Designing a nanobody against a cytochrome b5 heme-binding domain

The target is a cytochrome b5 heme-binding domain-containing protein from Endopterygota, and the sequence may represent just one domain of it. All structures and binding changes described here are computed, not measured, and come from a model's assessment of each variant's interface.

Target sequence: MSSKYEMCEISENNGKNGKPVWIVVKGVVYDVTKFLKDHPGGEELILEYAGKDATRAFNDAGHSIDAIQDMKMYKIGVVDNQKV

Starting nanobody: QVQLVESGGGSVQAGGSLRLSCAASGSTSRIFSVGWFRQAPGKEREGVAALYIFFGKTYYANSVKGRFTVSLDNAKNTVYLQMNSLKPEDTALYYCAALVPPSRGSSSKDPIKYWGQGTQVTVSA

A model of the two together, with the target as the first chain:
Amino acid sequence: MSSKYEMCEISENNGKNGKPVWIVVKGVVYDVTKFLKDHPGGEELILEYAGKDATRAFNDAGHSIDAIQDMKMYKIGVVDNQKV
Amino acid sequence: QVQLVESGGGSVQAGGSLRLSCAASGSTSRIFSVGWFRQAPGKEREGVAALYIFFGKTYYANSVKGRFTVSLDNAKNTVYLQMNSLKPEDTALYYCAALVPPSRGSSSKDPIKYWGQGTQVTVSA
């Protein structure tokens, strides 16, 4: 049973003020905080995708089945599609 | 398990070019990002460039923008750092690192970071 989030709630989780970094891919909400703070440019990505829909970027990158399966461990919910 | 081997370092005159390679082996399909770092004597290690494979995005530190380019050869599992217009201040030991999710079923969600051994770049005035 996954939690449902409105996009306004998701957008608040943008890495600012100690908040986690959430992204949306194909209607699923992921917490990717741990991946963006260890390599150069995580701050730039926080501005670009944090609290936003990254589906196009994800699809354009051509991800493997392994990458897709790995993302399941970071899933925290789904987007409430009644509001978008 | 991911192993990284850097190559392509050497000595060059200011204004010259070098291309570094970061060859990855093992569970390479799970790599989230590859970063390039450098450490000069007496200084702290600093990030210079990264490829976030997960997003298809690149990053460059301000000190190298316009001079360095990162690229990926998927067939060879190799990330390149093309370094042009080199300056003496680019002299450093250069490392690549890969960030990978932990194994499925692991109790930790912390990503695993794998480092190469480094390759020396020396730029003479």

Residues are numbered sequentially along each chain, not by an antibody numbering scheme. The 125-residue nanobody starts with all three binding loops, CDR1 to CDR3, on the target. In CDR2, F54 and F55 lie against a largely hydrophobic surface that includes target I23, L45, Y49, F58 and M71. Nanobody Y52 and Y59 meet the target loop around P40 and G41. F32 in CDR1, together with L99, P101 and P111 in CDR3, gathers around target F35. Salt bridges link nanobody R30 and R104 to the acidic D66/D70 region, K57 to target E48, and D110 to target K34.

Each candidate is made from, and compared with, the best design so far, called the parent sequence. Mutations always refer to the nanobody.

Candidate 1. V34Y, in CDR1, is disfavored by the calculation. The valine only grazes target H39. With tyrosine, a backbone hydrogen bond forms to that histidine, and nanobody P101 gains contact with target M73. These gains do not explain the decline, although a large ring may be awkward to accommodate here. The parent sequence keeps V34.

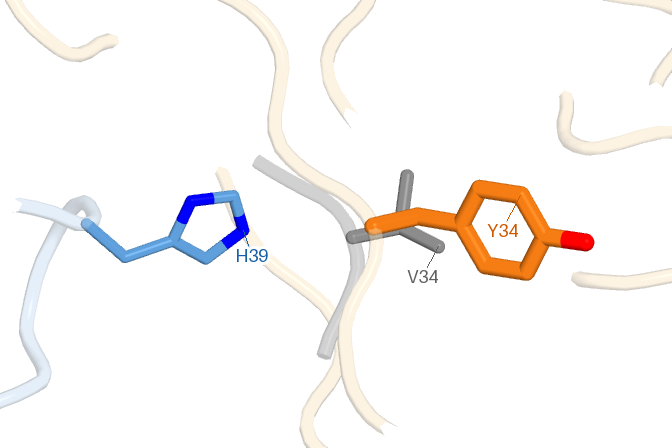
V34Y beside target H39, with the old side chain in gray, the new one in orange and target residues in blue. Throughout, dashed lines are the polar contacts of just the one model drawn; some don't hold up in repeat predictions, and the text doesn't count them.

Candidate 2. K109L, in CDR3, leaves predicted binding about the same. The lysine hydrogen-bonds to the backbone of target M73. Leucine cannot do this with its side chain, but it rests against target K34 and Y74 and preserves the backbone hydrogen bond to Y74. Nonpolar contact plausibly makes up for the lost polar one. With no clear gain, K109 stays.

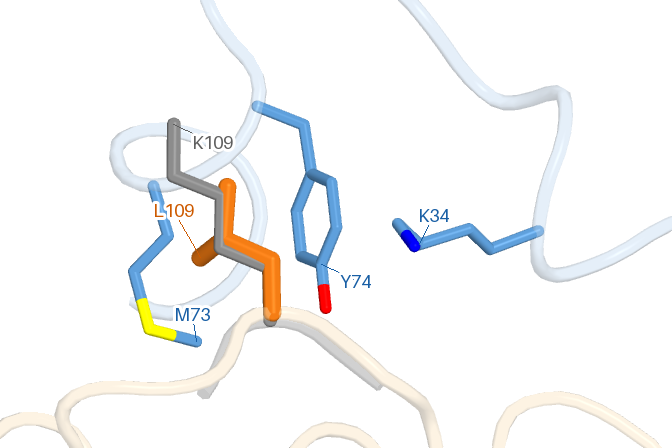
K109L with target K34, M73 and Y74.

Candidate 3. R30G and G35R in CDR1, combined with D110N in CDR3, rank far lower. The model cannot place this variant reliably, so only the old contacts offer clues. Glycine removes the salt bridge from R30 to target D70, and asparagine removes the charge that pairs with target K34. Arginine also adds bulk where G35 sits at the fringe of target H39. Any of these could contribute, and none is kept.

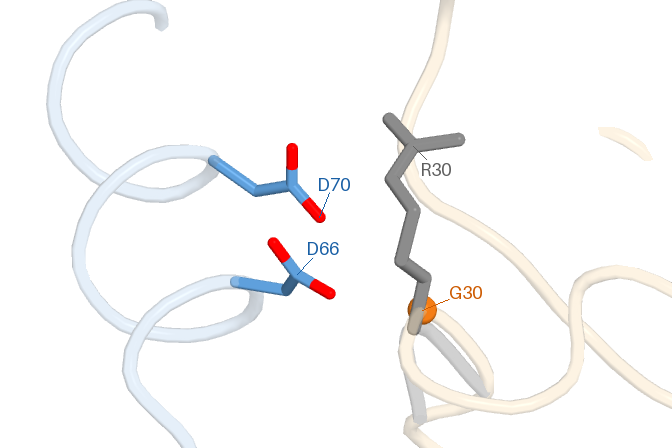
R30G with target D66 and D70, the variant laid onto the earlier design's pose.

Candidate 4. With F32L in CDR1, F55W in CDR2 and D110E in CDR3, predicted binding is weaker. The new pose is too uncertain to interpret. In the parent sequence, F32 lies against target F35 and L36, and F55 against I23, L45 and Y49. Shrinking one hydrophobic side chain while enlarging the other may spoil the fit, whereas D110E retains the negative charge facing target K34. The effects cannot be separated, and the parent sequence stands.

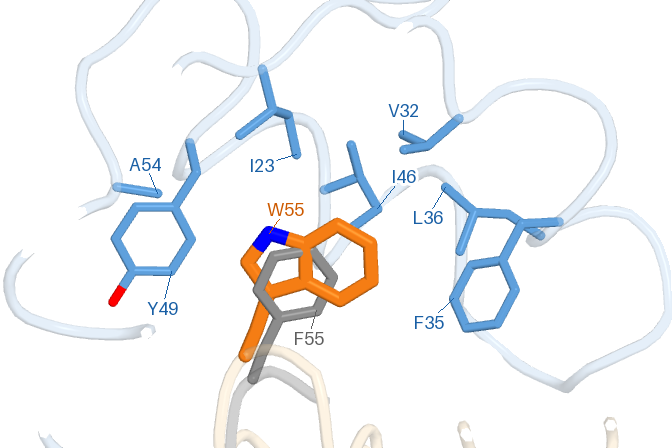
F55W among target I23, V32, F35, L36, I46, Y49 and A54.

Candidate 5. Y59V, in CDR2, is expected to enhance affinity. Tyrosine touches target P40, G41 and E44, while valine reaches only G41 and E44. Nanobody F55 takes over contact with target L36 from F32, and S33 and F37 lose their contacts with target H39. The design therefore improves even as contacts are lost. Perhaps a smaller side chain lets CDR2 settle more comfortably against the target loop. Y59V enters the parent sequence.

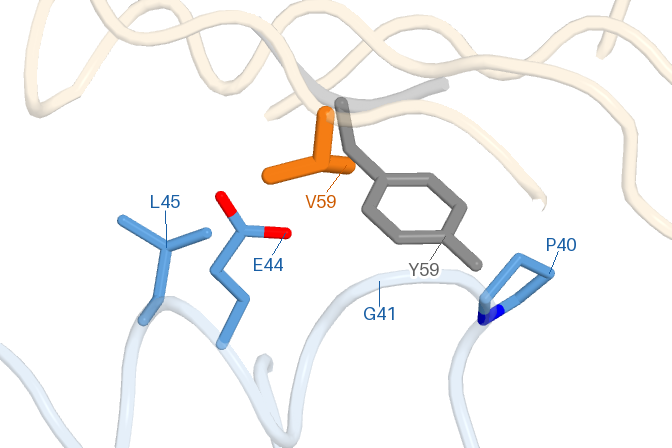
Y59V beside target P40, G41, E44 and L45.

Candidate 6. The pair F54Y in CDR2 and R104N in CDR3 ranks lower. Tyrosine keeps contact with target H63 and M71, but leaves I23 and F58 for A67 and a hydrogen bond to D70. Its hydroxyl may draw the ring away from the hydrophobic surface. Asparagine, meanwhile, loses the arginine's salt bridges to target D66 and D70 and only brushes Q69 and M73. Either change could account for the result, and both are dropped.

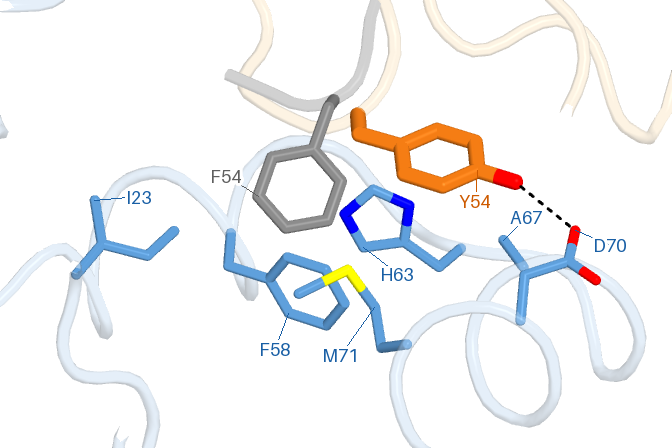
F54Y with target I23, F58, H63, A67, D70 and M71.

Candidate 7. V59A in CDR2, with P102V and D110E in CDR3, makes predicted binding much stronger. Alanine retains contact with target G41 and lets go of E44. Position 102 still touches target M73, but as valine it also meets Y74 and forms a backbone hydrogen bond to it. Proline lacks a backbone NH, so replacing it may be what permits this bond. E110 maintains the salt bridge to target K34, and nanobody F32 gains contact with target M71. No mutation can take sole credit, and all three are carried forward.

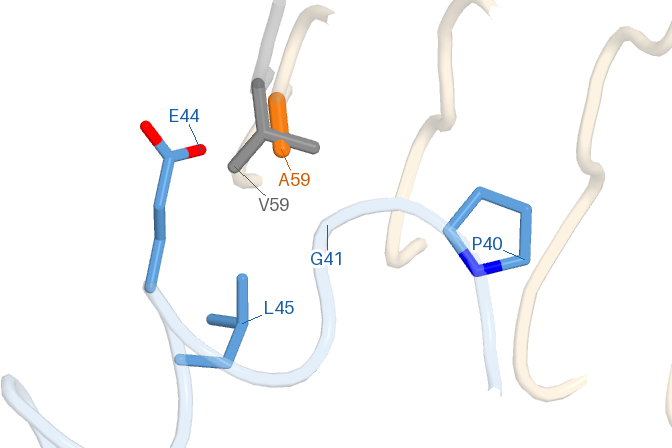
V59A beside target P40, G41, E44 and L45.

Candidate 8. A50Q and Y52T, both in CDR2, are strongly disfavored by the calculation, and no dependable pose emerges. In the parent sequence, A50 sits against target P40. Y52 spans target L36, P40, G41 and L45 and hydrogen-bonds to the backbone of P40 and G42. Threonine is probably too short to do the same, and glutamine may crowd P40. Neither mutation is adopted.

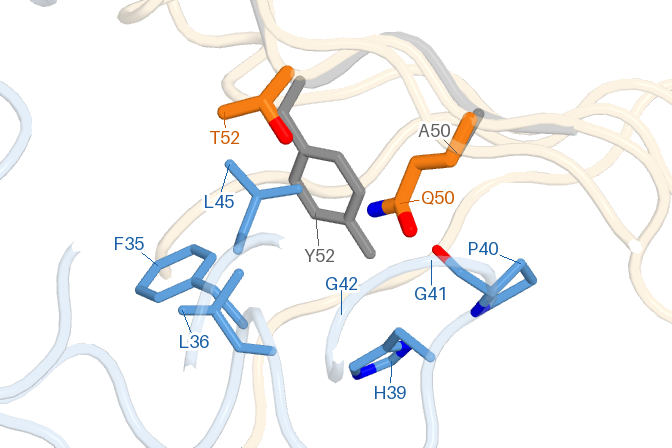
Y52T and A50Q with target F35, L36, H39, P40, G41, G42 and L45, the variant laid onto the earlier design's pose.

Candidate 9. P111K, in CDR3, is expected to reduce affinity sharply. The proline nestles against target K34 and F35, and the variant cannot be positioned with confidence. Lysine replaces a compact, rigid ring with a flexible chain and brings positive charge near target K34. Lost packing, a looser loop and repulsion are all plausible causes. P111 remains.

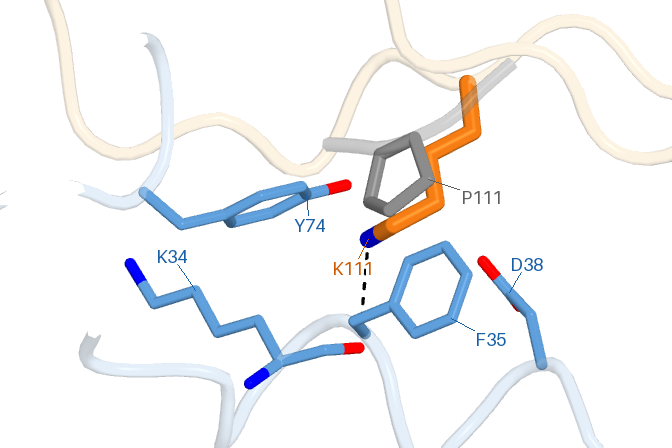
P111K with target K34, F35, D38 and Y74.

Candidate 10. For A59E, in CDR2, predicted binding is much weaker, and the pose is unresolved. Alanine fits against target G41, close to the acidic E43 and E44. Glutamate adds both length and a like charge. Taken with the earlier tyrosine and valine, this suggests that position 59 suits a small, uncharged residue. Alanine is retained.

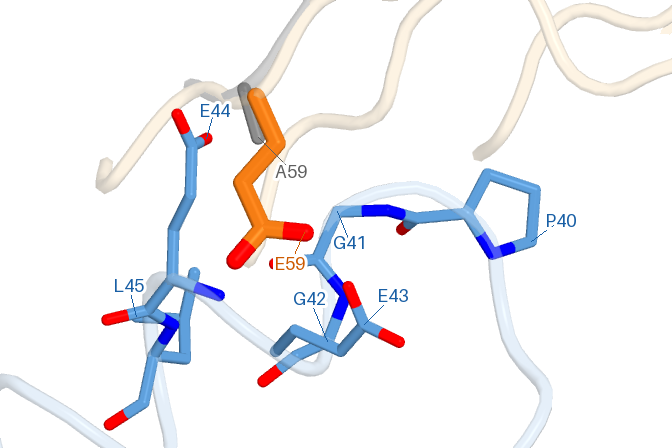
A59E with target P40, G41, G42, E43, E44 and L45, the variant laid onto the earlier design's pose.

Candidate 11. F32Y, in CDR1, ranks far below the parent sequence. The phenylalanine lies against target F35 and M71, and the tyrosine variant yields no trustworthy pose. Since the only addition is a hydroxyl, this hydrophobic spot may lack either the room or a hydrogen-bonding partner for it. F32 is kept.

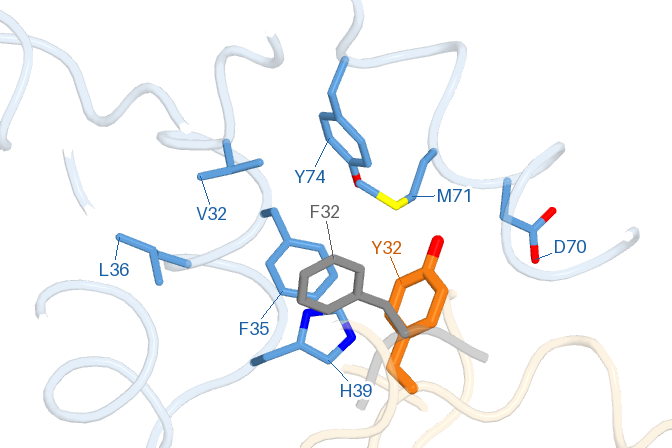
F32Y among target V32, F35, L36, H39, D70, M71 and Y74.

Candidate 12. F55Y in CDR2, together with P101K and S103N in CDR3, is heavily disfavored by the calculation. The variant's placement is uncertain. In the parent sequence, F55 contacts target I23, L45, Y49 and A54, while P101 contacts F35, D70, M71 and Y74. Both mutations bring polarity into mostly nonpolar surroundings, making them likelier causes than the change at S103, which hardly reaches target M73. All three are discarded.

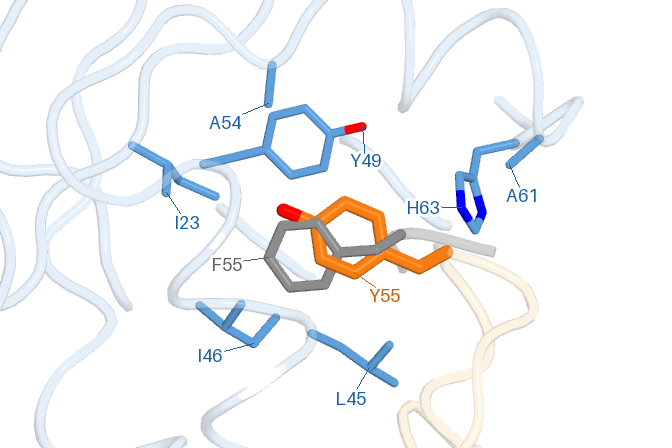
F55Y with target I23, L45, I46, Y49, A54, A61 and H63.

Candidate 13. S106F, in CDR3, gives a large drop in predicted binding. Serine and phenylalanine alike only skim target M73, so local contacts do not explain it. Farther away, some contacts form, but nanobody F32 loses target M71, F54 loses I68 and F55 loses A54. The bulky ring may shift the binding pose indirectly. The parent sequence keeps S106.

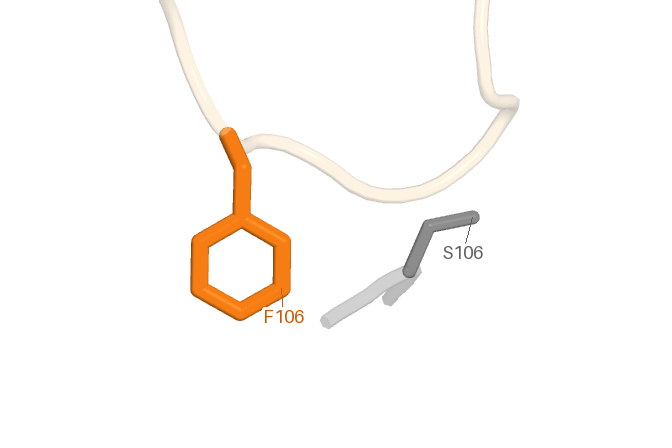
S106F, with the old binder laid onto the new pose and no target residue close enough to be drawn.

Candidate 14. F55Y in CDR2 and K113N in CDR3 together rank much lower, with no reliable pose. K113 has only marginal contact with target H39 in the parent sequence, whereas F55 is well engaged with the hydrophobic surface. F55Y also appears in candidate 12, which casts suspicion on its hydroxyl, although it is not tested alone. Neither mutation is kept.

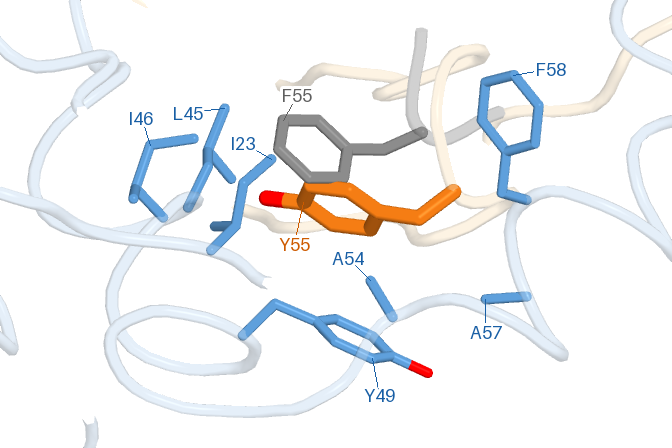
F55Y with target I23, L45, I46, Y49, A54, A57 and F58.

Candidate 15. Y52L and F55G, both in CDR2, are expected to reduce affinity greatly. The model cannot settle on a pose. Leucine lacks the hydroxyl with which Y52 can bond to the backbone of target P40 and G42. Glycine removes the entire ring that meets target I23, L45, Y49 and A54. Losing both aromatics probably undermines this side of the interface, and the parent sequence is unchanged.

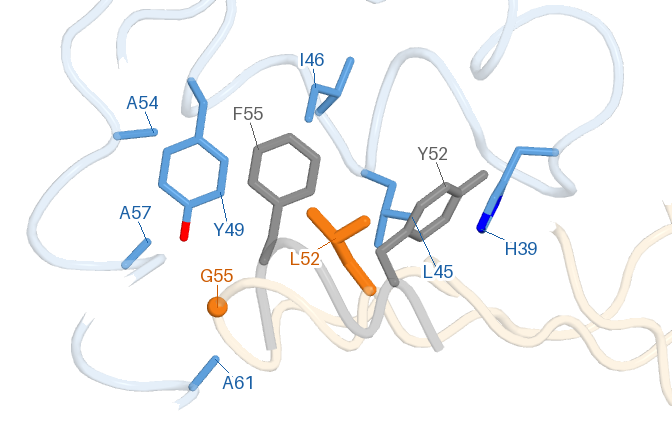
Y52L and F55G with target H39, L45, I46, Y49, A54, A57 and A61.

Candidate 16. S103D and I112T, both in CDR3, are favored by the calculation. Where serine only grazes target M73, aspartate forms a salt bridge with target K72. Nanobody R104 also ceases to lie against K72, ending a close approach of like charges. Position 112 has no consistent target contact before or after. Better charge matching is the likelier explanation, but an indirect effect of threonine cannot be excluded. Both mutations are carried forward.

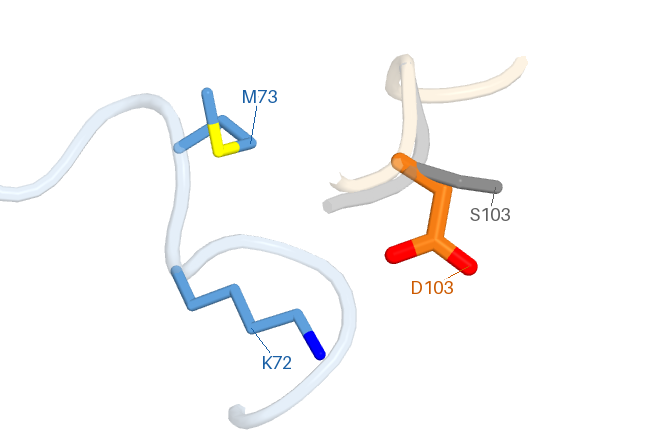
S103D with target K72 and M73.

Candidate 16 is the best design overall. It differs from the start by Y59A, P102V, S103D, D110E and I112T, its predicted binding is far stronger, and its interface is modelled with confidence.

Final nanobody: QVQLVESGGGSVQAGGSLRLSCAASGSTSRIFSVGWFRQAPGKEREGVAALYIFFGKTAYANSVKGRFTVSLDNAKNTVYLQMNSLKPEDTALYYCAALVPVDRGSSSKEPTKYWGQGTQVTVSA

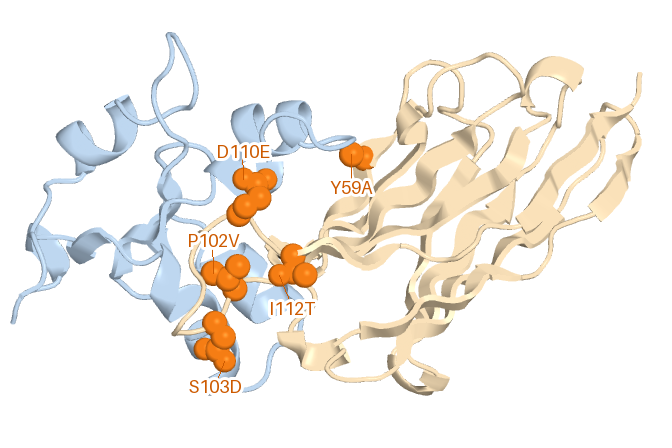
The whole final complex, with the target in pale blue, the nanobody in pale orange and side chains that differ from the start as orange spheres.

Against this target, the predictions favor a hydrophobic center. Nanobody F32 meets target F35 and M71, F54 meets I23, V25, F58, I68 and M71, and F55 meets I23, L45, Y49 and A54. Every candidate that replaces one of these phenylalanines ranks lower, even with tyrosine, though only F32Y is tested alone. At the target's P40–G42 loop, the favored arrangement is Y52, with its ring and hydrogen bonds, alongside small, uncharged residues at 50 and 59.

In CDR3, the favored designs keep compact prolines at 101 and 111 against target F35, and the best has valine at 102 with a backbone hydrogen bond to target Y74. Position 109 accepts lysine or leucine. Around the rim, the best design pairs opposite charges: nanobody R30 with target D70, K57 with E48, framework K65 with E44, D103 with K72, and E110 with K34. The calculations argue against added polarity in the hydrophobic center, glutamate at 59, lysine at 111, and aromatic bulk at 34 or 106.